# Tuning a minibinder against a WXG100 family protein

The target is a WXG100 family type VII secretion target from Lachnospiraceae, one of a group of small, largely helical proteins.

Target sequence: MISRFDNIGGNMSLNIDVDITQANEELEGLREAKRSLEKIIDDYVNVGNKMKENWSGENAYKFFNVKYKRYLDRLRGANDELKKLIKDIERTIDYIIEIERQNVGIVENQRR

The binding site ran along the target's helices, from Glu25 to Asn54 and from Phe63 to Ala78, and took in Trp55 on the loop between them. It mixed nonpolar and aromatic side chains, such as Ile40, Tyr44, Val47, Met51 and Tyr71, with charged ones, such as Glu32, Asp43, Lys67 and Arg74. The binder, an 81-residue miniprotein, faced it with helices 2, 3 and 4.

Starting binder sequence: SEQEENEKEFDELAEEANELLDKIFPDGDPVKDALKELVEFPADMAEAVKGKPAAFKIWLDFARKLVATLRQMLAEKEADQ

Predicted structure:
Amino acid sequence: MISRFDNIGGNMSLNIDVDITQANEELEGLREAKRSLEKIIDDYVNVGNKMKENWSGENAYKFFNVKYKRYLDRLRGANDELKKLIKDIERTIDYIIEIERQNVGIVENQRR
Amino acid sequence: SEQEENEKEFDELAEEANELLDKIFPDGDPVKDALKELVEFPADMAEAVKGKPAAFKIWLDFARKLVATLRQMLAEKEADQ
Repeated sequence: MISRFDNIGGNMSLNIDVDITQANEELEGLREAKRSLEKIIDDYVNVGNKMKENWSGENAYKFFNVKYKRYLDRLRGANDELKKLIKDIERTIDYIIEIERQNVGIVENQRR
Repeated sequence: SEQEENEKEFDELAEEANELLDKIFPDGDPVKDALKELVEFPADMAEAVKGKPAAFKIWLDFARKLVATLRQMLAEKEADQ
């Protein structure tokens, strides 16, 4: 998590348009990764349902309510973290665009 | 046997999944860690399907779908380069 923001914060170029383009490319990649993770989670849920149809008893109950659930919760937790990261980057891009808009206004005033 | 063939296929899929995960995700990524643990087929899961070839075959189907999804993720990542 932290290393991606270090790159955005510590190495921003004087060319804000290039920085915004790179941030949008990263954002698109994260959105694609999130959709793929959602498909993986859906497939995991479906396979769990199929196993429940073919396996029952006390040992099956313990497995699905402990280990299976734990792995599912971890996958869903990772999906939530990806959602938060995407939103944080979206807000950062919006902030940079607003700063650029203000800076263009400042430069136009100085030329006059 | 069918089960021995299925176990060999699972091992091959797990190896490919591990390689794909290393290419897609940076070290320390929680998605990478979760998926690697899952495809390594922990001892708890092995015990759960012990002597149940039908259940193992269903799990193998998940491994096939997972690798297919990871292949697509890598292809999309490389196309964006």

All structures and binding outcomes here were computed rather than measured. Each mutant was built from and compared with the best design so far, and its mutations were carried forward only if it ranked better.

## 1. F62R

The F62R mutant ranked far worse than the starting design. Phe62, on binder helix 4, had rested against the target's Asp43, Tyr44 and Val47, and with arginine there the complex could not be modelled reliably. Although arginine could in principle pair with an aspartate, burying its charge in this largely nonpolar patch was probably too costly.

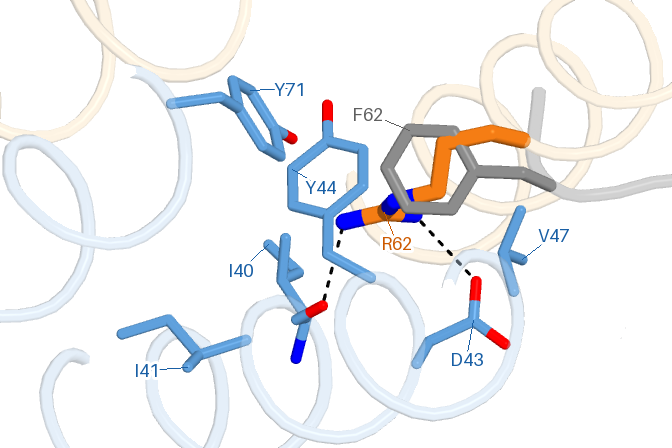
F62R beside target Asp43, Tyr44 and Val47, with the old side chain in gray, the new one in orange and target residues in blue. These views use one predicted model apiece and draw its polar contacts as dashes; only those that persist from model to model count as bonds in the text.

## 2. T69W

T69W was predicted to diminish binding. The binder's Thr69, farther along helix 4, had sat against target Ser36 and Ile40, whereas the mutant's placement was uncertain. A bulky indole ring may not fit where two helices approach closely.

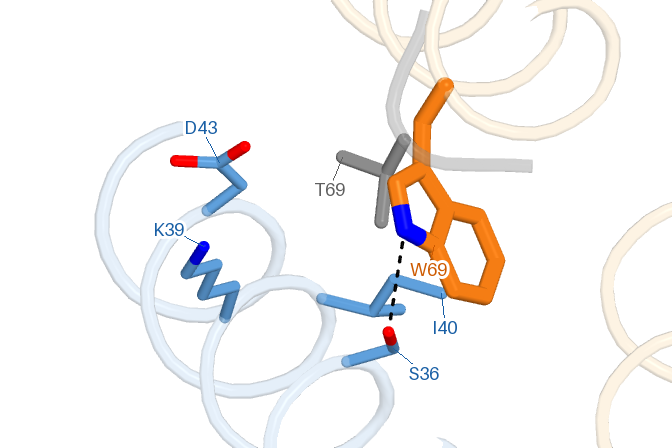
T69W with target Ser36, Lys39, Ile40 and Asp43.

## 3. K65I

Predicted affinity was lower with K65I. Lys65 of binder helix 4 had touched target Asp43 while lying near the positively charged target Lys50. Isoleucine would remove any repulsion from that lysine, but would also set a hydrocarbon beside an acid. The trade seemed unfavorable, though no dependable structure showed why.

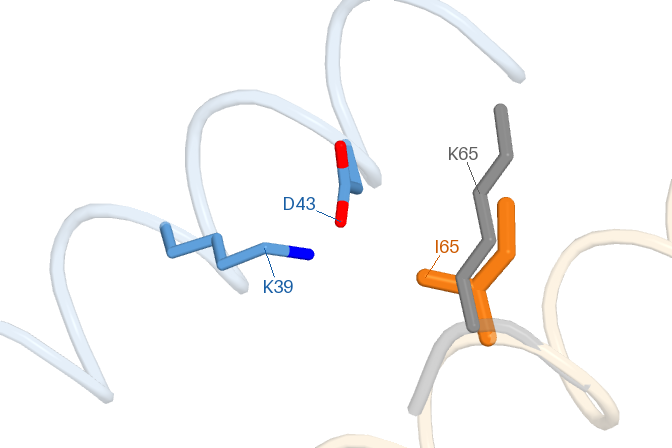
K65I near target Lys39 and Asp43.

## 4. L66E

With L66E, computed binding went down. Leu66 on binder helix 4 had made a hydrophobic contact with target Ile40, and the mutant had no well-defined binding mode. Glutamate would probably have to shed water there, with no compensating partner in the isoleucine side chain.

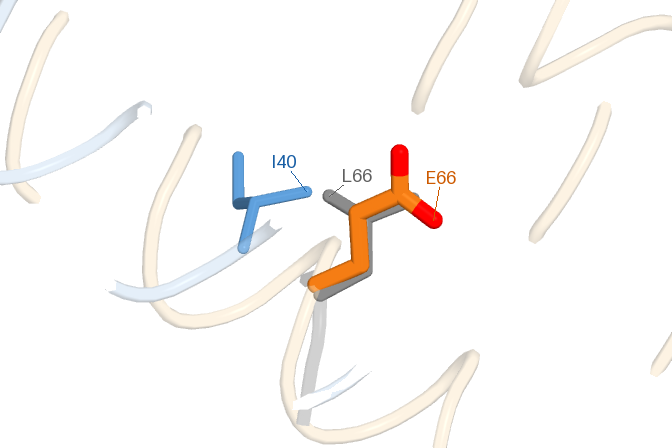
L66E next to target Ile40.

## 5. F62V and D80L

The mutant combining F62V and D80L ranked worse. On binder helix 4, Phe62 had covered target Asp43, Tyr44 and Val47, while Asp80 had lain near another acid, target Glu32. Leucine might have eased that repulsion as valine gave up contact area, but the predicted complex was unreliable, and this mutant alone could not separate the effects.

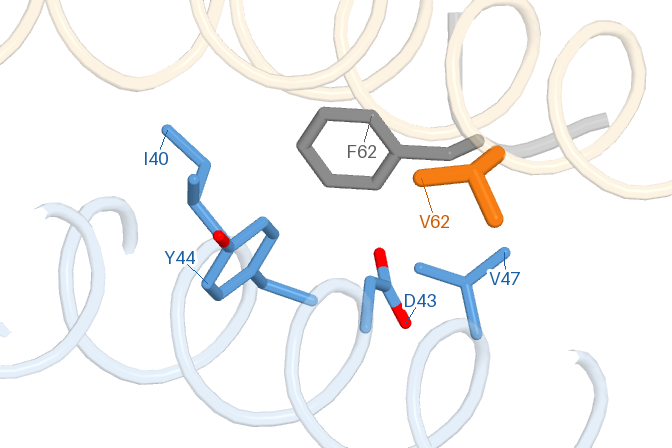
F62V, with the mutant laid onto the earlier design's pose, beside target Ile40, Asp43, Tyr44 and Val47.

## 6. F62V

On its own, F62V was predicted to diminish binding greatly. No trustworthy arrangement emerged, but valine was probably too short to span target Asp43, Tyr44 and Val47 as the ring had. The milder loss in the preceding mutant hinted that D80L had offset some of the damage.

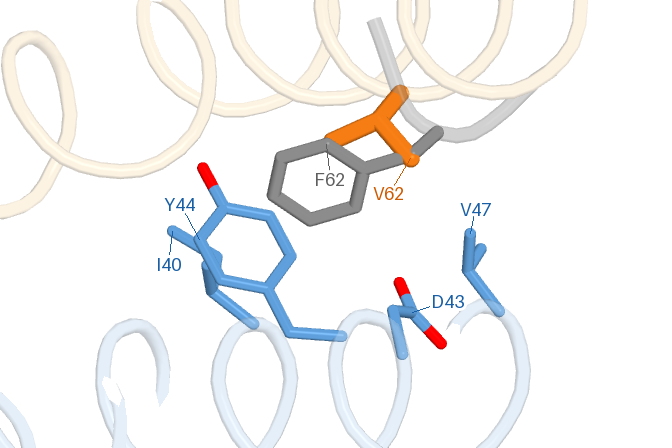
F62V among target Ile40, Asp43, Tyr44 and Val47.

## 7. D44E and T69D

Together, D44E and T69D were predicted to be harmful. Asp44 on binder helix 3 had formed a salt bridge with target Lys67, and binder Thr69 had met target Ser36 and Ile40. The new contacts could not be established. A longer acid might have strained the bridge, or a charge beside Ile40 might have been costly, so either mutation could have been responsible.

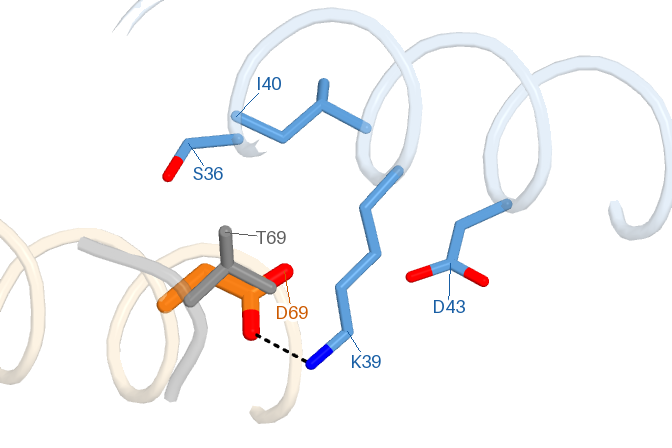
T69D alongside target Ser36, Lys39, Ile40 and Asp43.

## 8. V31L

V31L was predicted to boost binding, and this mutant replaced the starting design as the best design so far. Position 31, on binder helix 2, contacted target Leu37 both before and after the change. Since the partner stayed the same, the contacts alone did not explain the gain, although the longer leucine may have fitted more snugly.

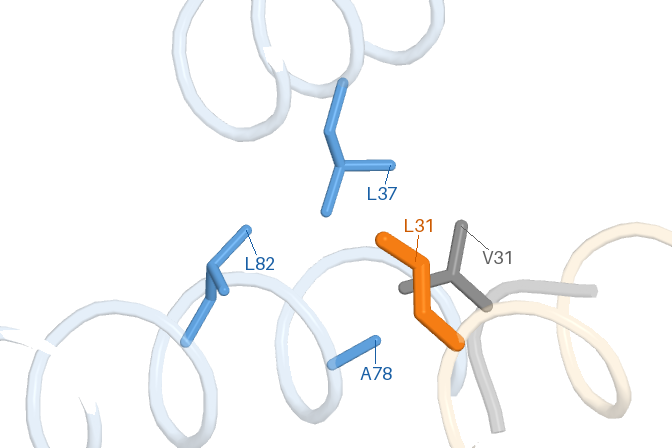
V31L with target Leu37, Ala78 and Leu82.

## 9. L35V and K65R

Adding L35V and K65R to the V31L design lowered predicted affinity. Leu35 on binder helix 2 had reached target Ile40, but valine found no consistent partner. Binder Arg65 kept the contact with target Asp43 while bringing its charge near target Lys50.

Elsewhere, binder Leu31 moved from target Leu37 to Leu82, and binder Met45 gained target Tyr71. The binder also lost the contact of its Leu38 with target Tyr44 and the salt bridge from its Asp44 to target Lys67. This suggested a shifted interface, which could not be assigned to either mutation alone.

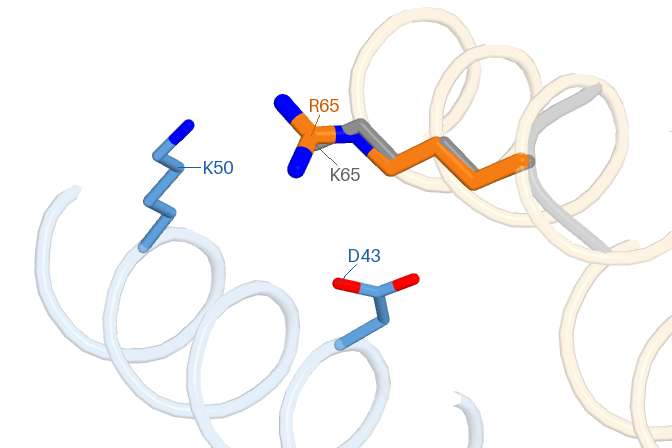
K65R near target Asp43 and Lys50.

## 10. K65N

Computed binding went down sharply with K65N. Where binder Lys65 had lain against target Asp43, the shorter, neutral asparagine only grazed it. Taken with K65I, this suggested that reach and positive charge were both useful opposite the acid.

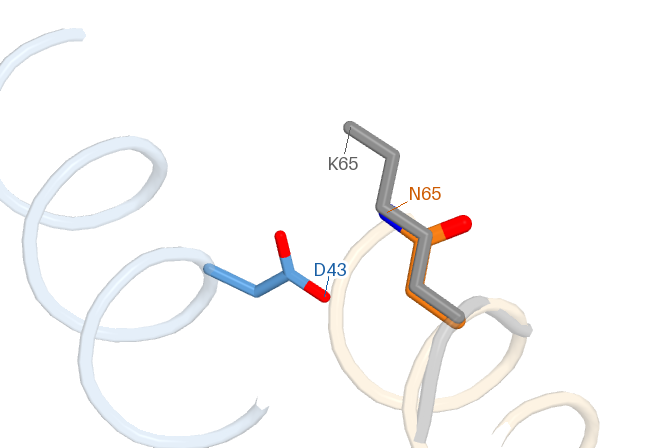
K65N beside target Asp43.

## 11. W59Y and L66V

The mutant carrying W59Y and L66V ranked worse. Trp59 on binder helix 4 had spread over target Tyr44, Val47 and Met51, while tyrosine merely brushed Tyr44. Likewise, binder Val66 retained only a trace of leucine's contact with target Ile40. Target Tyr71 also changed partners, from binder Phe41 to Pro42 and Met45. Both mutations removed nonpolar bulk and probably loosened the packing, but their separate shares were unknown.

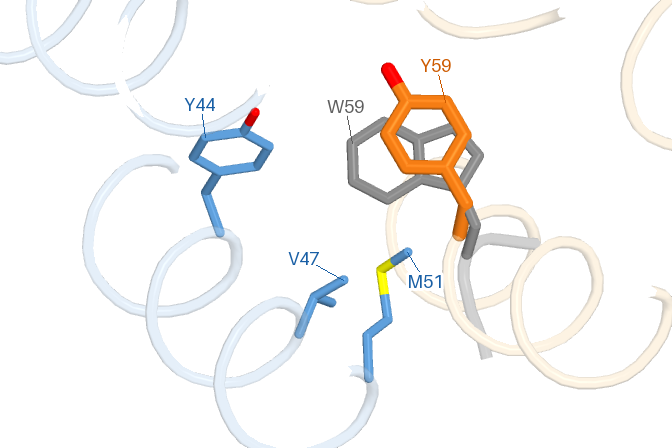
W59Y with target Tyr44, Val47 and Met51.

## 12. M73I and E76I

Predicted affinity was much lower with M73I and E76I. On binder helix 4, Met73 had lain over target Ala33 and Ser36, and Glu76 had been close to the similarly charged target Glu32. The mutant could not be placed with confidence. Stiff, branched isoleucine may have suited this shallow surface less than flexible methionine did, but neither mutation was tested alone.

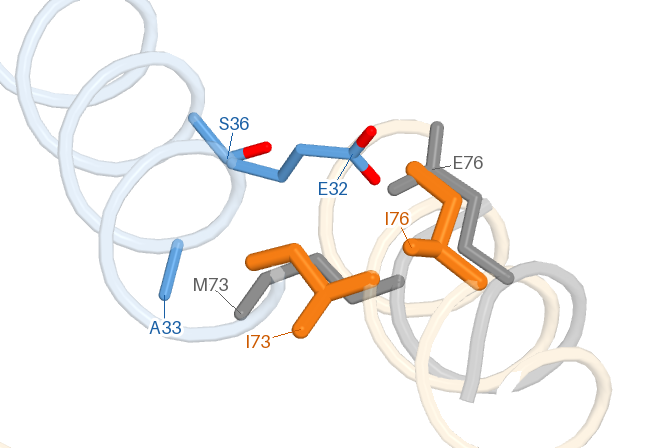
M73I and E76I near target Glu32, Ala33 and Ser36.

## 13. I58F

I58F was predicted to be harmful. Ile58 on binder helix 4 had nestled among target Lys50, Met51 and Asn54, whereas phenylalanine kept only Lys50. The larger side chain thus reached less of the target, perhaps because a flat ring matched the space poorly.

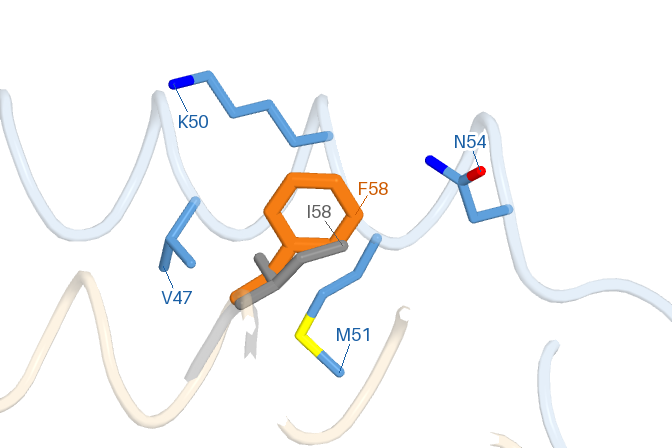
I58F among target Val47, Lys50, Met51 and Asn54.

## 14. A34L

The A34L mutant ranked far better and became the best design so far, now carrying V31L and A34L. Ala34 on binder helix 2 had scarcely reached target Arg74. Leucine settled against target Tyr71, Arg74 and Leu75, apparently filling vacant space. An aromatic ring, the hydrocarbon stem of an arginine and another leucine all make suitable neighbors for a nonpolar side chain.

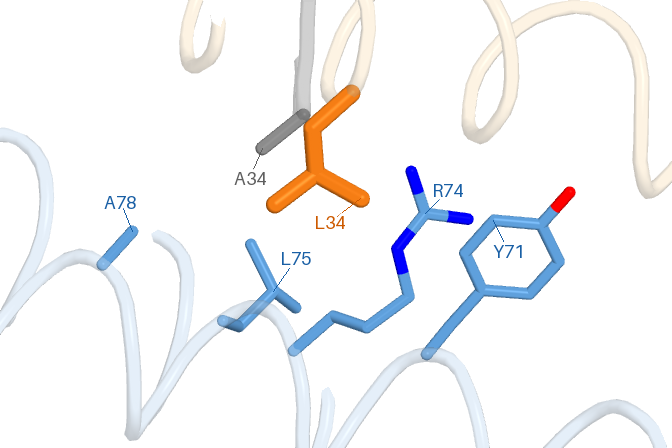
A34L with target Tyr71, Arg74, Leu75 and Ala78.

## 15. T69N

T69N was predicted to diminish binding severely. Binder Thr69 had fitted against target Ser36 and Ile40, but asparagine made only glancing contact with these and with target Lys39. Binder Trp59 also lost touch with target Met51. Since tryptophan, and aspartate in a double mutant, had fared poorly too, threonine's compact shape and methyl group probably mattered.

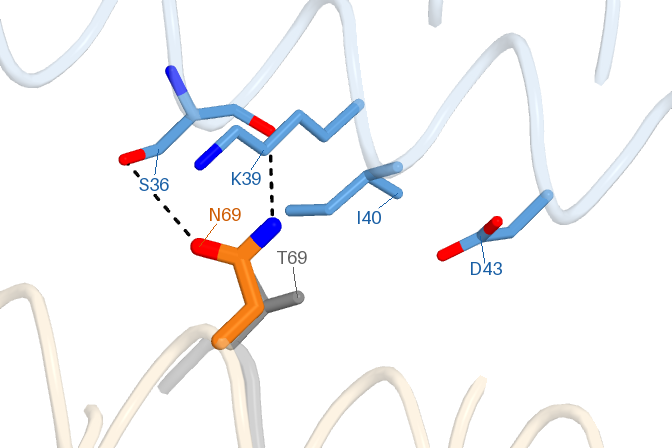
T69N beside target Ser36, Lys39, Ile40 and Asp43.

## 16. A55V and D80R

With A55V and D80R, computed binding went up, and both mutations joined the best design so far. At one end of binder helix 4, Ala55 had touched only target Met51, and valine added Asn54 and Trp55. At the other end, binder Asp80 had faced the like charge of target Glu32; arginine formed a salt bridge with that acid and lay against it and target Gly29. Both changes were chemically plausible, and the gain could have come from either or both.

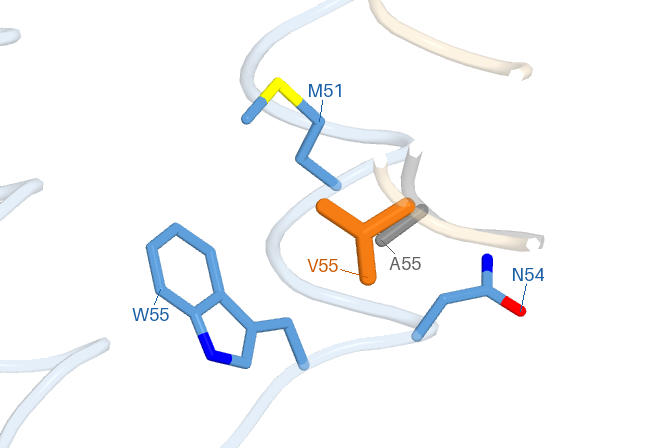
A55V with target Met51, Asn54 and Trp55.

## 17. F62L

F62L was predicted to be harmless, ranking about level with the best design so far, and was not carried forward. Leucine preserved the contacts with target Asp43, Tyr44 and Val47. Elsewhere, target Tyr71 lost its hydrogen bond and packing with binder Glu37 and gained backbone hydrogen bonds with binder Leu34 and Leu38. Set beside the arginine and valine mutants, this suggested that binder position 62 needed a sufficiently long nonpolar side chain, though not necessarily a ring.

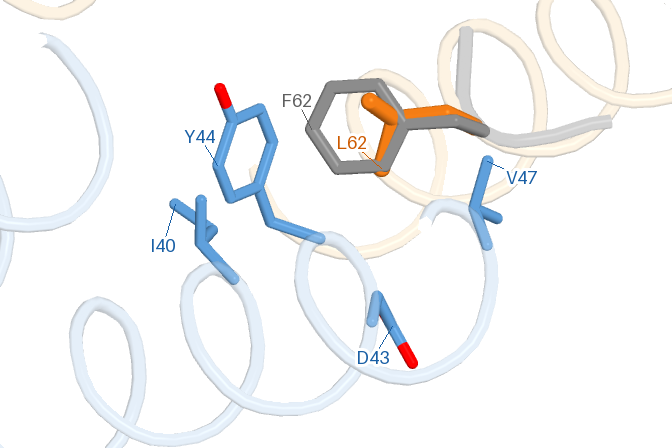
F62L near target Ile40, Asp43, Tyr44 and Val47.

## The final design

The best design overall was mutant 16, which carried V31L, A34L, A55V and D80R. It ranked far better than the starting design, and its interface was predicted with confidence.

Final binder sequence: SEQEENEKEFDELAEEANELLDKIFPDGDPLKDLLKELVEFPADMAEAVKGKPAVFKIWLDFARKLVATLRQMLAEKEARQ

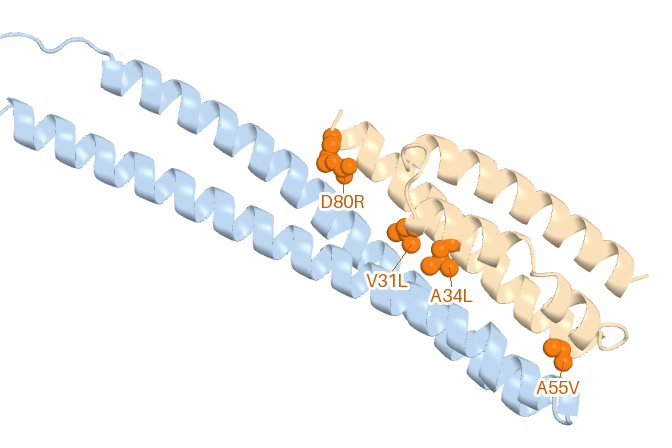
The whole final complex, with the target in pale blue, the binder in pale orange and the side chains changed by V31L, A34L, A55V and D80R as orange spheres.

## What this target wants from a binder

The predictions favored a well-filled nonpolar core. On binder helix 2, this meant leucine at position 31 against target Leu37 and, above all, at position 34 against target Tyr71, Arg74 and Leu75. On helix 4, it meant phenylalanine or leucine at 62 over target Tyr44 and Val47, isoleucine at 58 near target Met51, and compact threonine at 69 beside target Ser36 and Ile40. The binder's Leu35, Trp59, Leu66, Met73 and Val55 extended the packing, although their evidence came mostly from paired mutations.

Around the core, the favored design matched opposite charges: binder Lys65 and Arg80 met target Asp43 and Glu32, while binder Glu37 and Asp44 met target Arg74 and Lys67. Of these, only Lys65 was probed by single mutations.

The predictions argued against charge at binder positions 62 and 66, a side chain as short as valine at 62, large rings at 58 and 69, asparagine at 69, and neutral replacements at 65. Added bulk was favored where the target appeared to offer both room and nonpolar neighbors.